Target, a C-type lysozyme inhibitor domain-containing protein: MNRYKYAAALLGLAMLAGCAGKDYAESQQWNRWVCDSQAEVFWRYADPAHEKVDVRMGGSDVVHRLSLEPSGSGELYSDGTLSFHAKGEEGLVYRTANDDLLGRGCKAP

Starting nanobody: QVQLVESGGGLVQAGGSLRLSCAASGNISRLYEIGWYRQTPGSQRELVATIGNSNGNYAGNTNYVDSVKGRFTISGDNAKNTVYLQMSSLKPEDTAVYYCNLIQFVPKDFEEHDYWGQGTQVTVSS

Computed backbone of the complex, before any changes:
């Protein structure tokens, strides 16, 4: 029985398994931002092109996947219910439909 | 333009109560937050409490600095366009000038406009 043939096959399968099926966001660490009101925002990029982000508010387990939208400056991400707007190292979070502010001045502590 | 006028400050004995008012006027966007800050001589202004917008009303999320939790309450009266800070169980260390702040954003532009009142003195005697 050839151990090198089995080792090569296992390495090949492991490499293929390592490359397939994993959601990009699940490999990312959460960024914890704290807003001037003390609200917490957790966010991470959901793709390598930074066209989507995952966002959740502190105290909630609900994760929103937001898509990049046109903006005058910075990056505006939204799903029609939650908006996360980042410019430089600062962010703004609000409910999209009624502009309810959830956090401002949000940044890494 | 937004104008903020504070009132309700004064001298009170320790353990007493005061209610501060912040009357807002002018063109206020729907994306805003109002807060109370305080400052003693030689220190930076410190956050005390905030209240956010909910459906164009002063009824959104509230937040407090730890030193005032359980003693101070922020609330709003949309009909009067006024935000209140109810201060109870006052301590000498609460002595400061209290400022009302409104910050608002233009949607989609990430441009903020920051407004301050002139301040009202609160003095808590021991």
């Amino acid at each position: 029985m050839n151990r090198y043939k089995y080792a090569a096959a296992l390495l090949g399968l492991a490499m293929l398994a390592g490359c397939a099926g994993k959601d990009y966001a699940e490999s990312q660490q959460w960024n914890r931002w704290v807003c001037d009101s003390q609200a917490e925002v957790f966010w991470r990029y959901a793709d390598p092109a930074h066209e989507k982000v995952d966002v959740r508010m502190g105290g909630s387990d609900v994760v929103h996947r937001l898509s990049l939208e046109p903006s005058g400056s910075g990056e505006l991400y939204s799903d029609g219910t939650l908006s996360f707007h980042a410019k430089g190292e600062e962010g703004l979070v609000y409910r999209t439909a009624n502009d309810d502010l959830l956090g401002r001045g949000c940044k890494a502590p | 333009q937004v104008q903020l006028v504070e009132s309700g400050g004064g001298l009170v004995q320790a353990g007493g109560s005061l209610r501060l008012s912040c009357a807002a006027s002018g063109n206020i966007s729907r994306l805003y937050e109002i807060g109370w800050y305080r400052q003693t001589p030689g220190s930076q202004r410190e956050l005390v409490a905030t209240i956010g917008n909910s459906n164009g009303n002063y009824a959104g999320n509230t937040n407090y600095v730890d030193s005032v939790k359980g003693r101070f309450t922020i609330s709003g009266d949309n009909a009067k366009n006024t935000v209140y800070l109810q201060m109870s169980s006052l301590k000498p260390e609460d002595t400061a000038v209290y400022y009302c702040n409104l910050i608002q954003f233009v949607p989609k532009d990430f441009e903020e406009h920051d407004y301050w009142g002139q301040g009202t003195q609160v003095t808590v005697s021991s």

The site spans target strand residues, including His85–Lys87, Glu90–Leu92, Tyr94 and Asp100–Leu102, and loop residues, including Ser37, Ser73, Asn98, Asp99 and Arg104. Numbering is sequential along each chain, rather than by an antibody scheme. All structures and binding changes here are computed, not measured. Each variant is compared with the parent sequence, the best design so far, and substitutions are always in the binder.

## Variant 1

Q: What does Asn55→Gly do in CDR2?

A: Predicted binding is unchanged. Asn55 makes a backbone hydrogen bond to target Asp100, whereas glycine only grazes it, so that bond seems dispensable here.

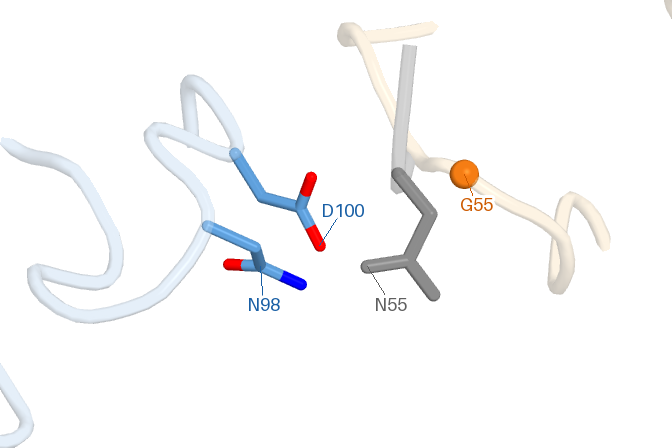
Asn55→Gly near Asn98 and Asp100, with the old side chain gray, the new one orange and target residues blue. In every panel, a dashed line is a polar contact in that particular model; only those that persist from model to model count as bonds in the text.

## Variant 2

Q: How does Phe110→Gln in CDR3 fare?

A: Predicted binding is sharply reduced. Phe110 rests against target His85, Lys87 and Glu90–Leu92, while the glutamine variant cannot be placed reliably. A flexible, polar side chain probably covers this patch less well than a flat ring.

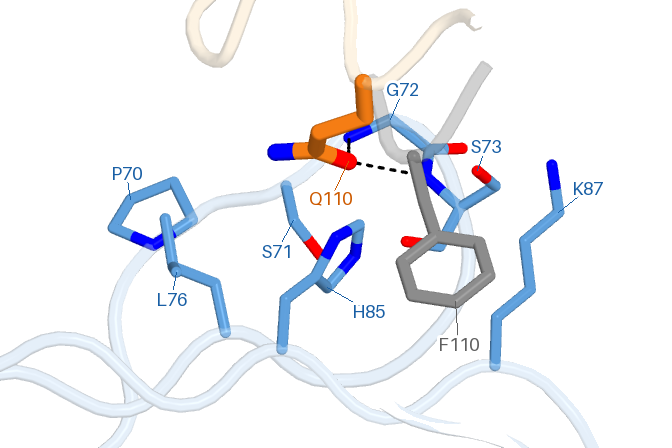
Phe110→Gln with target Ser73, Leu76, His85 and Lys87.

## Variant 3

Q: What follows from Ser54→Gly in CDR2?

A: Predicted binding stays level. Serine hardly reaches target Asp100, and glycine forms a backbone hydrogen bond to it without evident benefit.

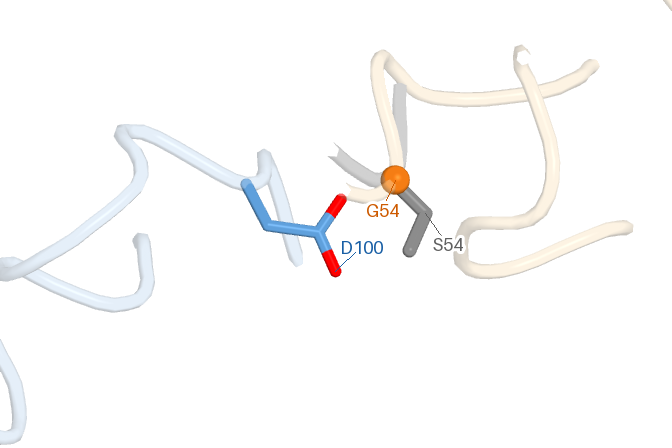
Ser54→Gly beside target Asp100.

## Variant 4

Q: What about Arg30→His/Phe105→Val/Phe110→His, in CDR1 and CDR3?

A: Together they leave predicted binding unchanged. His30 settles against target Asp99, Val105 keeps target Leu92 but loses Arg104, and His110 retains most of the phenylalanine's contacts, perhaps because it too is a flat ring. CDR2 gains hydrogen bonds, while binder Tyr37 loses its bond to Arg104. Gains and losses may cancel.

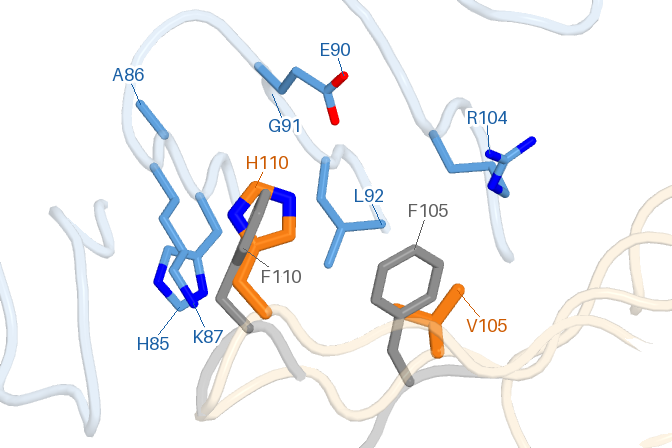
Phe110→His and Phe105→Val with target His85, Lys87, Leu92 and Arg104.

## Variant 5

Q: Does Asn57→Arg in CDR2 alter anything?

A: Predicted binding is unchanged. Neither residue has a lasting contact with the target, so the added charge probably finds no partner.

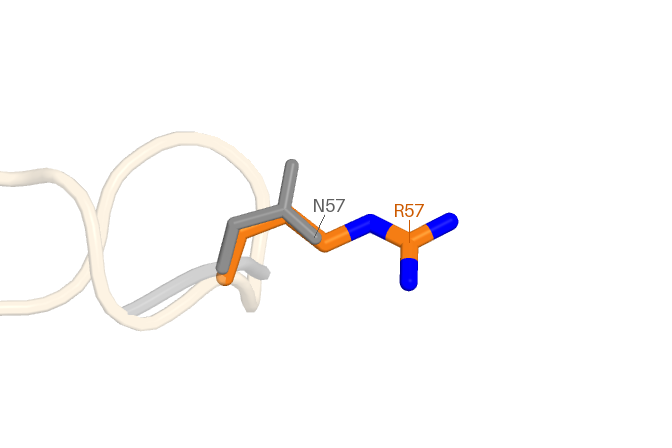
Asn57→Arg, with no target residue close enough to draw.

## Variant 6

Q: What happens with Ile103→Glu in CDR3?

A: Predicted binding is reduced. Ile103 lies against target Arg104, and with glutamate no dependable complex emerges. Despite its positive charge, this arginine may need a nonpolar neighbor here, particularly as binder Glu33 already supplies a salt bridge.

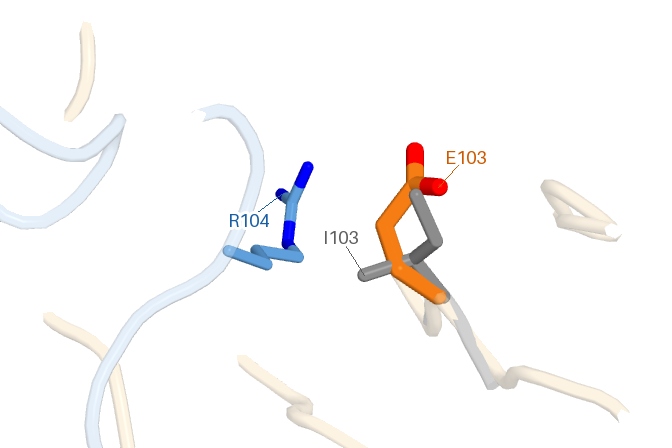
Ile103→Glu beside target Arg104.

## Variant 7

Q: How does Tyr32→Ser/Asn53→Ser/Asp109→Tyr, spanning all three CDRs, compare?

A: Predicted binding is improved, and this becomes the parent sequence. Position 53 trades a hydrogen bond to target Asp100 for bonds to the backbones of Asp99 and Leu101. Binder Ser54 and Asn55 gain bonds to Asp100 and Asn98, respectively. Tyr109 leans on target Gly72, replacing a backbone bond to Ser73, and position 32 remains peripheral. The richer CDR2 network may help, but no single substitution can be credited.

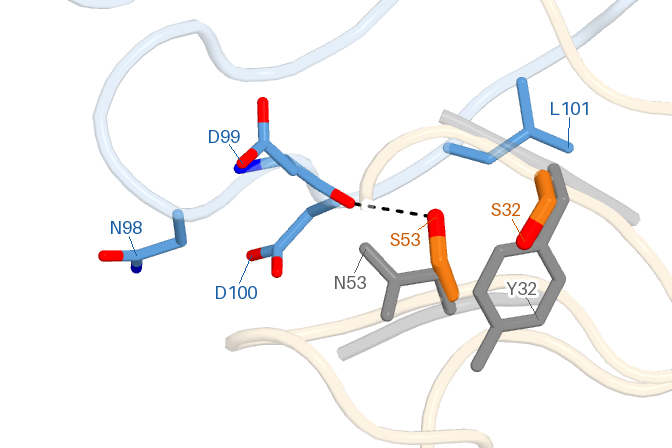
Asn53→Ser and Tyr32→Ser near target Asn98–Leu101.

## Variant 8

Q: What is the effect of Gly52→Asn in CDR2?

A: It improves predicted binding and is carried forward. Glycine only skims target Leu101, whereas asparagine packs against it and hydrogen-bonds to its backbone. A small amide can do both jobs, which plausibly outweighs binder Glu33 losing contact with that leucine.

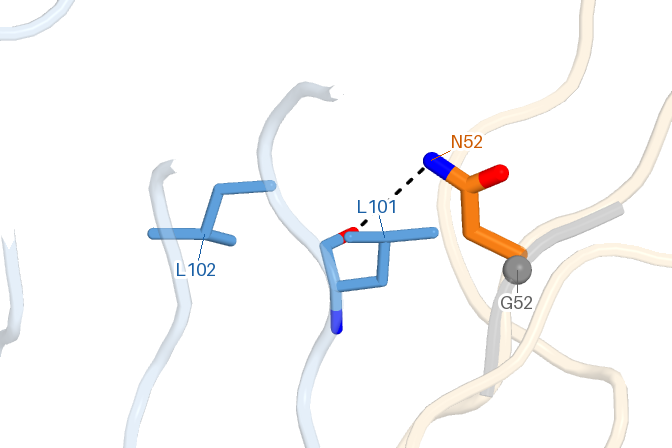
Gly52→Asn with target Leu101 and Leu102.

## Variant 9

Q: How does Phe110→Tyr in CDR3 turn out?

A: Predicted binding is reduced. Tyrosine adds a hydrogen bond to the backbone of target Gly91 but loses packing against Ala86 and Glu90. The hydroxyl may push the ring out of its snug position.

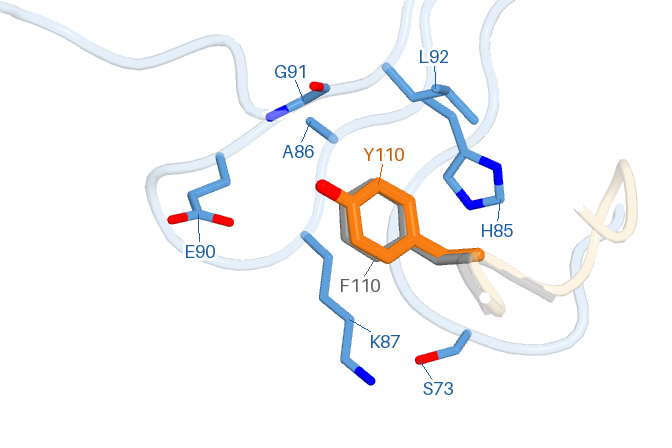
Phe110→Tyr with target His85–Lys87 and Glu90–Leu92.

## Variant 10

Q: What comes of Asn52→Leu/Ser54→Tyr/Phe110→Ser, in CDR2 and CDR3?

A: A large reduction in predicted binding results, with no trustworthy placement. The substitutions remove the side chains that hydrogen-bond to target Leu101 and Asp100, plus the ring covering His85 and its neighbors. Any of these could be responsible.

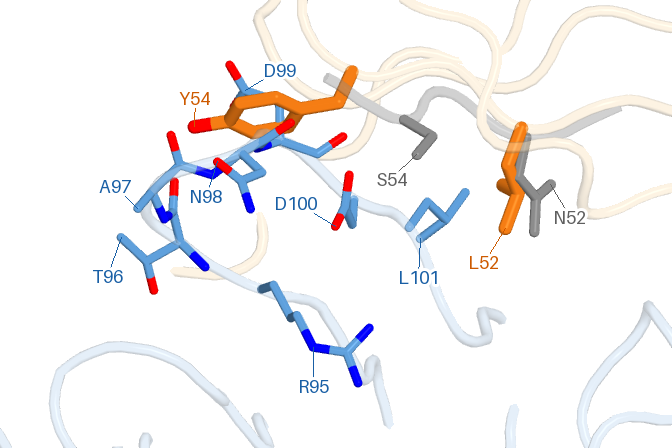
Ser54→Tyr and Asn52→Leu, laid onto the parent's pose near target Arg95–Leu101.

## Variant 11

Q: And Glu33→Ile/Asn52→Gly/Ser53→Thr, in CDR1 and CDR2?

A: Predicted binding is greatly reduced. Ile33 touches target Leu101 and Arg104 but cannot form the salt bridge, Gly52 loses Leu101, and Thr53 loses the bond to Asp99. Binder Glu112 now pairs with Arg104, apparently without compensating. Undoing the earlier gain at position 52 probably contributes.

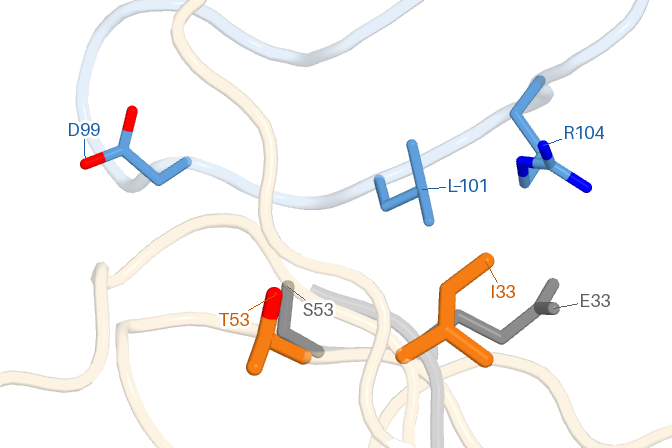
Ser53→Thr and Glu33→Ile with target Asp99, Leu101 and Arg104.

## Variant 12

Q: What does Ser32→Thr do in CDR1?

A: It reduces predicted binding. Both residues only brush target Leu101, so the contacts do not explain the result.

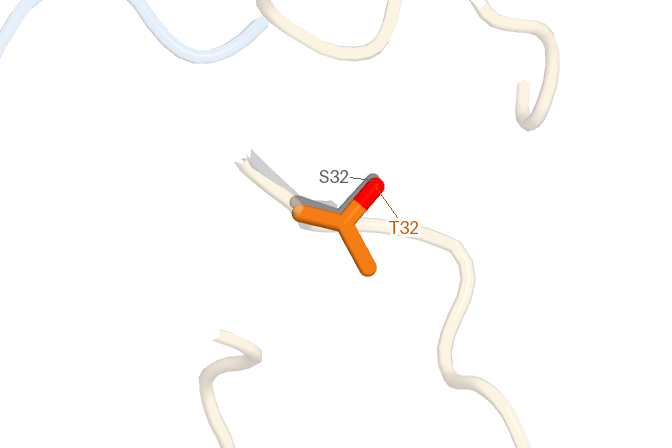
Ser32→Thr, with no target residue near enough to show.

## Variant 13

Q: How does Leu31→Ile/Ser32→Lys/Ser53→Lys, in CDR1 and CDR2, perform?

A: Predicted binding is much reduced, and the binder's position becomes uncertain. In the parent sequence, Leu31 sits against target Tyr94, Asp99 and Leu101, and Ser53 bonds to the adjacent backbone. Altered branching or long lysines may crowd this area, though their effects cannot be separated.

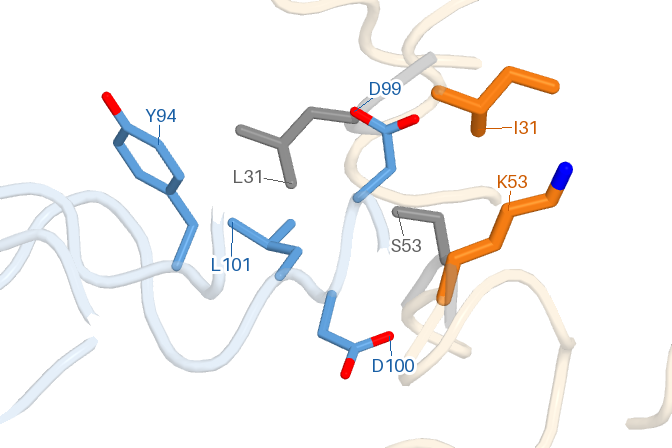
Leu31→Ile and Ser53→Lys, laid onto the parent's pose near target Tyr94 and Asp99–Leu101.

## Variant 14

Q: What follows from Lys108→Gly in CDR3?

A: Predicted binding is improved, giving a new parent sequence. Lysine contacts target Leu76 and bonds through its backbone to Gly72, while glycine instead makes a backbone hydrogen bond to Tyr94. Binder Phe110 also reaches Leu92 and Glu111 bonds to Ser73, although Tyr109 leaves Gly72. Glycine's flexibility may let the loop settle more favorably.

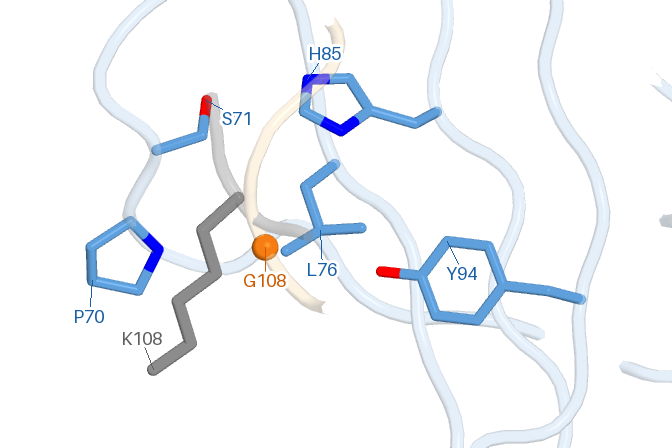
Lys108→Gly with target Ser71, Leu76, His85 and Tyr94.

## Variant 15

Q: What about Asn55→Thr/Pro107→Gly/Gly108→Ser, in CDR2 and CDR3?

A: Predicted binding is strongly reduced, with no reliable complex. In the parent sequence, Asn55 bonds through its backbone to target Asn98 and Asp100, Pro107 rests on Thr96, and Gly108 bonds to Tyr94. All three substitutions change backbone preferences and could reshape the loops.

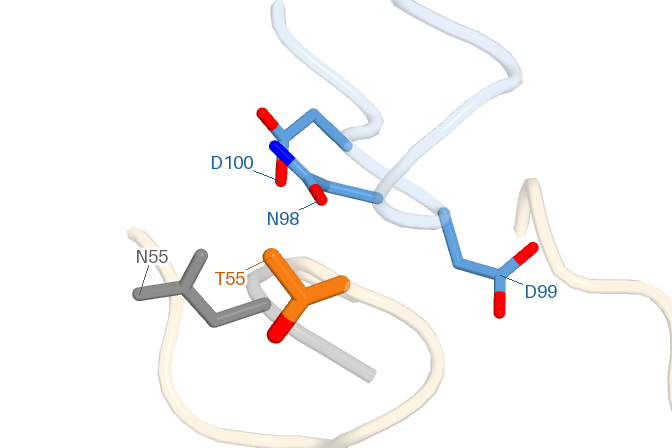
Asn55→Thr, laid onto the parent's pose near target Asn98–Asp100.

## Variant 16

Q: How does Ser54→Gly in CDR2 fare in the current parent sequence?

A: Predicted binding is reduced. Ser54 now hydrogen-bonds to target Asp100 and the Asp99 backbone. Glycine loses both bonds, and binder Ser53 and Asn55 lose backbone bonds too, despite some new CDR3 contacts. The substitution was neutral in variant 3, probably because serine had not yet joined this network.

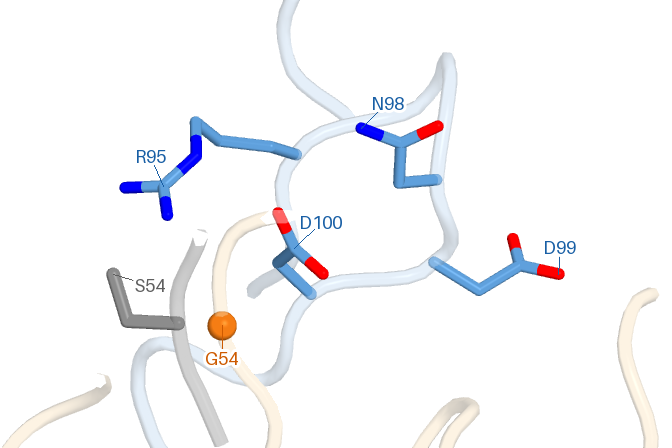
Ser54→Gly with target Arg95 and Asn98–Asp100.

## What the predictions favor

Variant 14 is the best overall, with predicted binding greatly improved over the start and a confidently modelled interface. It carries Tyr32→Ser/Gly52→Asn/Asn53→Ser/Lys108→Gly/Asp109→Tyr.

Final sequence: QVQLVESGGGLVQAGGSLRLSCAASGNISRLSEIGWYRQTPGSQRELVATINSSNGNYAGNTNYVDSVKGRFTISGDNAKNTVYLQMSSLKPEDTAVYYCNLIQFVPGYFEEHDYWGQGTQVTVSS

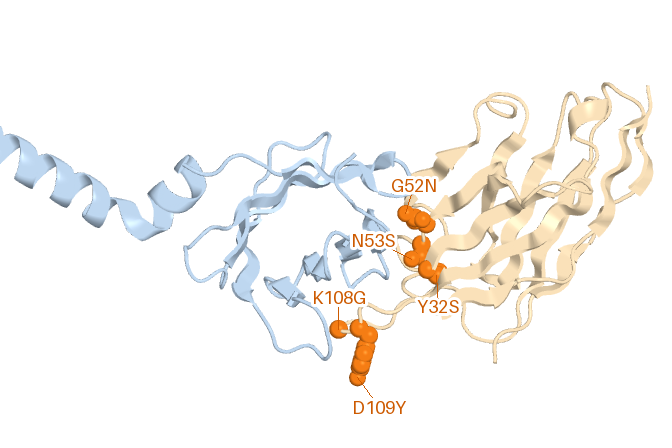
The final complex, with the target pale blue, the binder pale orange and side chains that differ from the start as orange spheres.

Along target Asn98–Leu101, the predictions favor small polar CDR2 residues, Asn52, Ser53 and Ser54, in a hydrogen-bond network that extends through the backbone of binder Asn55 and Gly56. Binder Leu31 adds nonpolar packing nearby.

Around target Arg104, they favor nonpolar contact from binder Ile103 and Phe105, with salt bridges from Glu33 and Glu112. The target patch at His85–Lys87 and Glu90–Leu92 suits a flat ring at binder position 110, with phenylalanine the best-supported choice. Glycine at binder position 108 allows a backbone bond to target Tyr94.

In the binder, the predictions argue against glutamine or tyrosine at 110, glutamate at 103, threonine at 32, and glycine at 52 or, once the network has formed, at 54. Bulky residues at 52–54 also look risky, though they were tried only alongside other substitutions.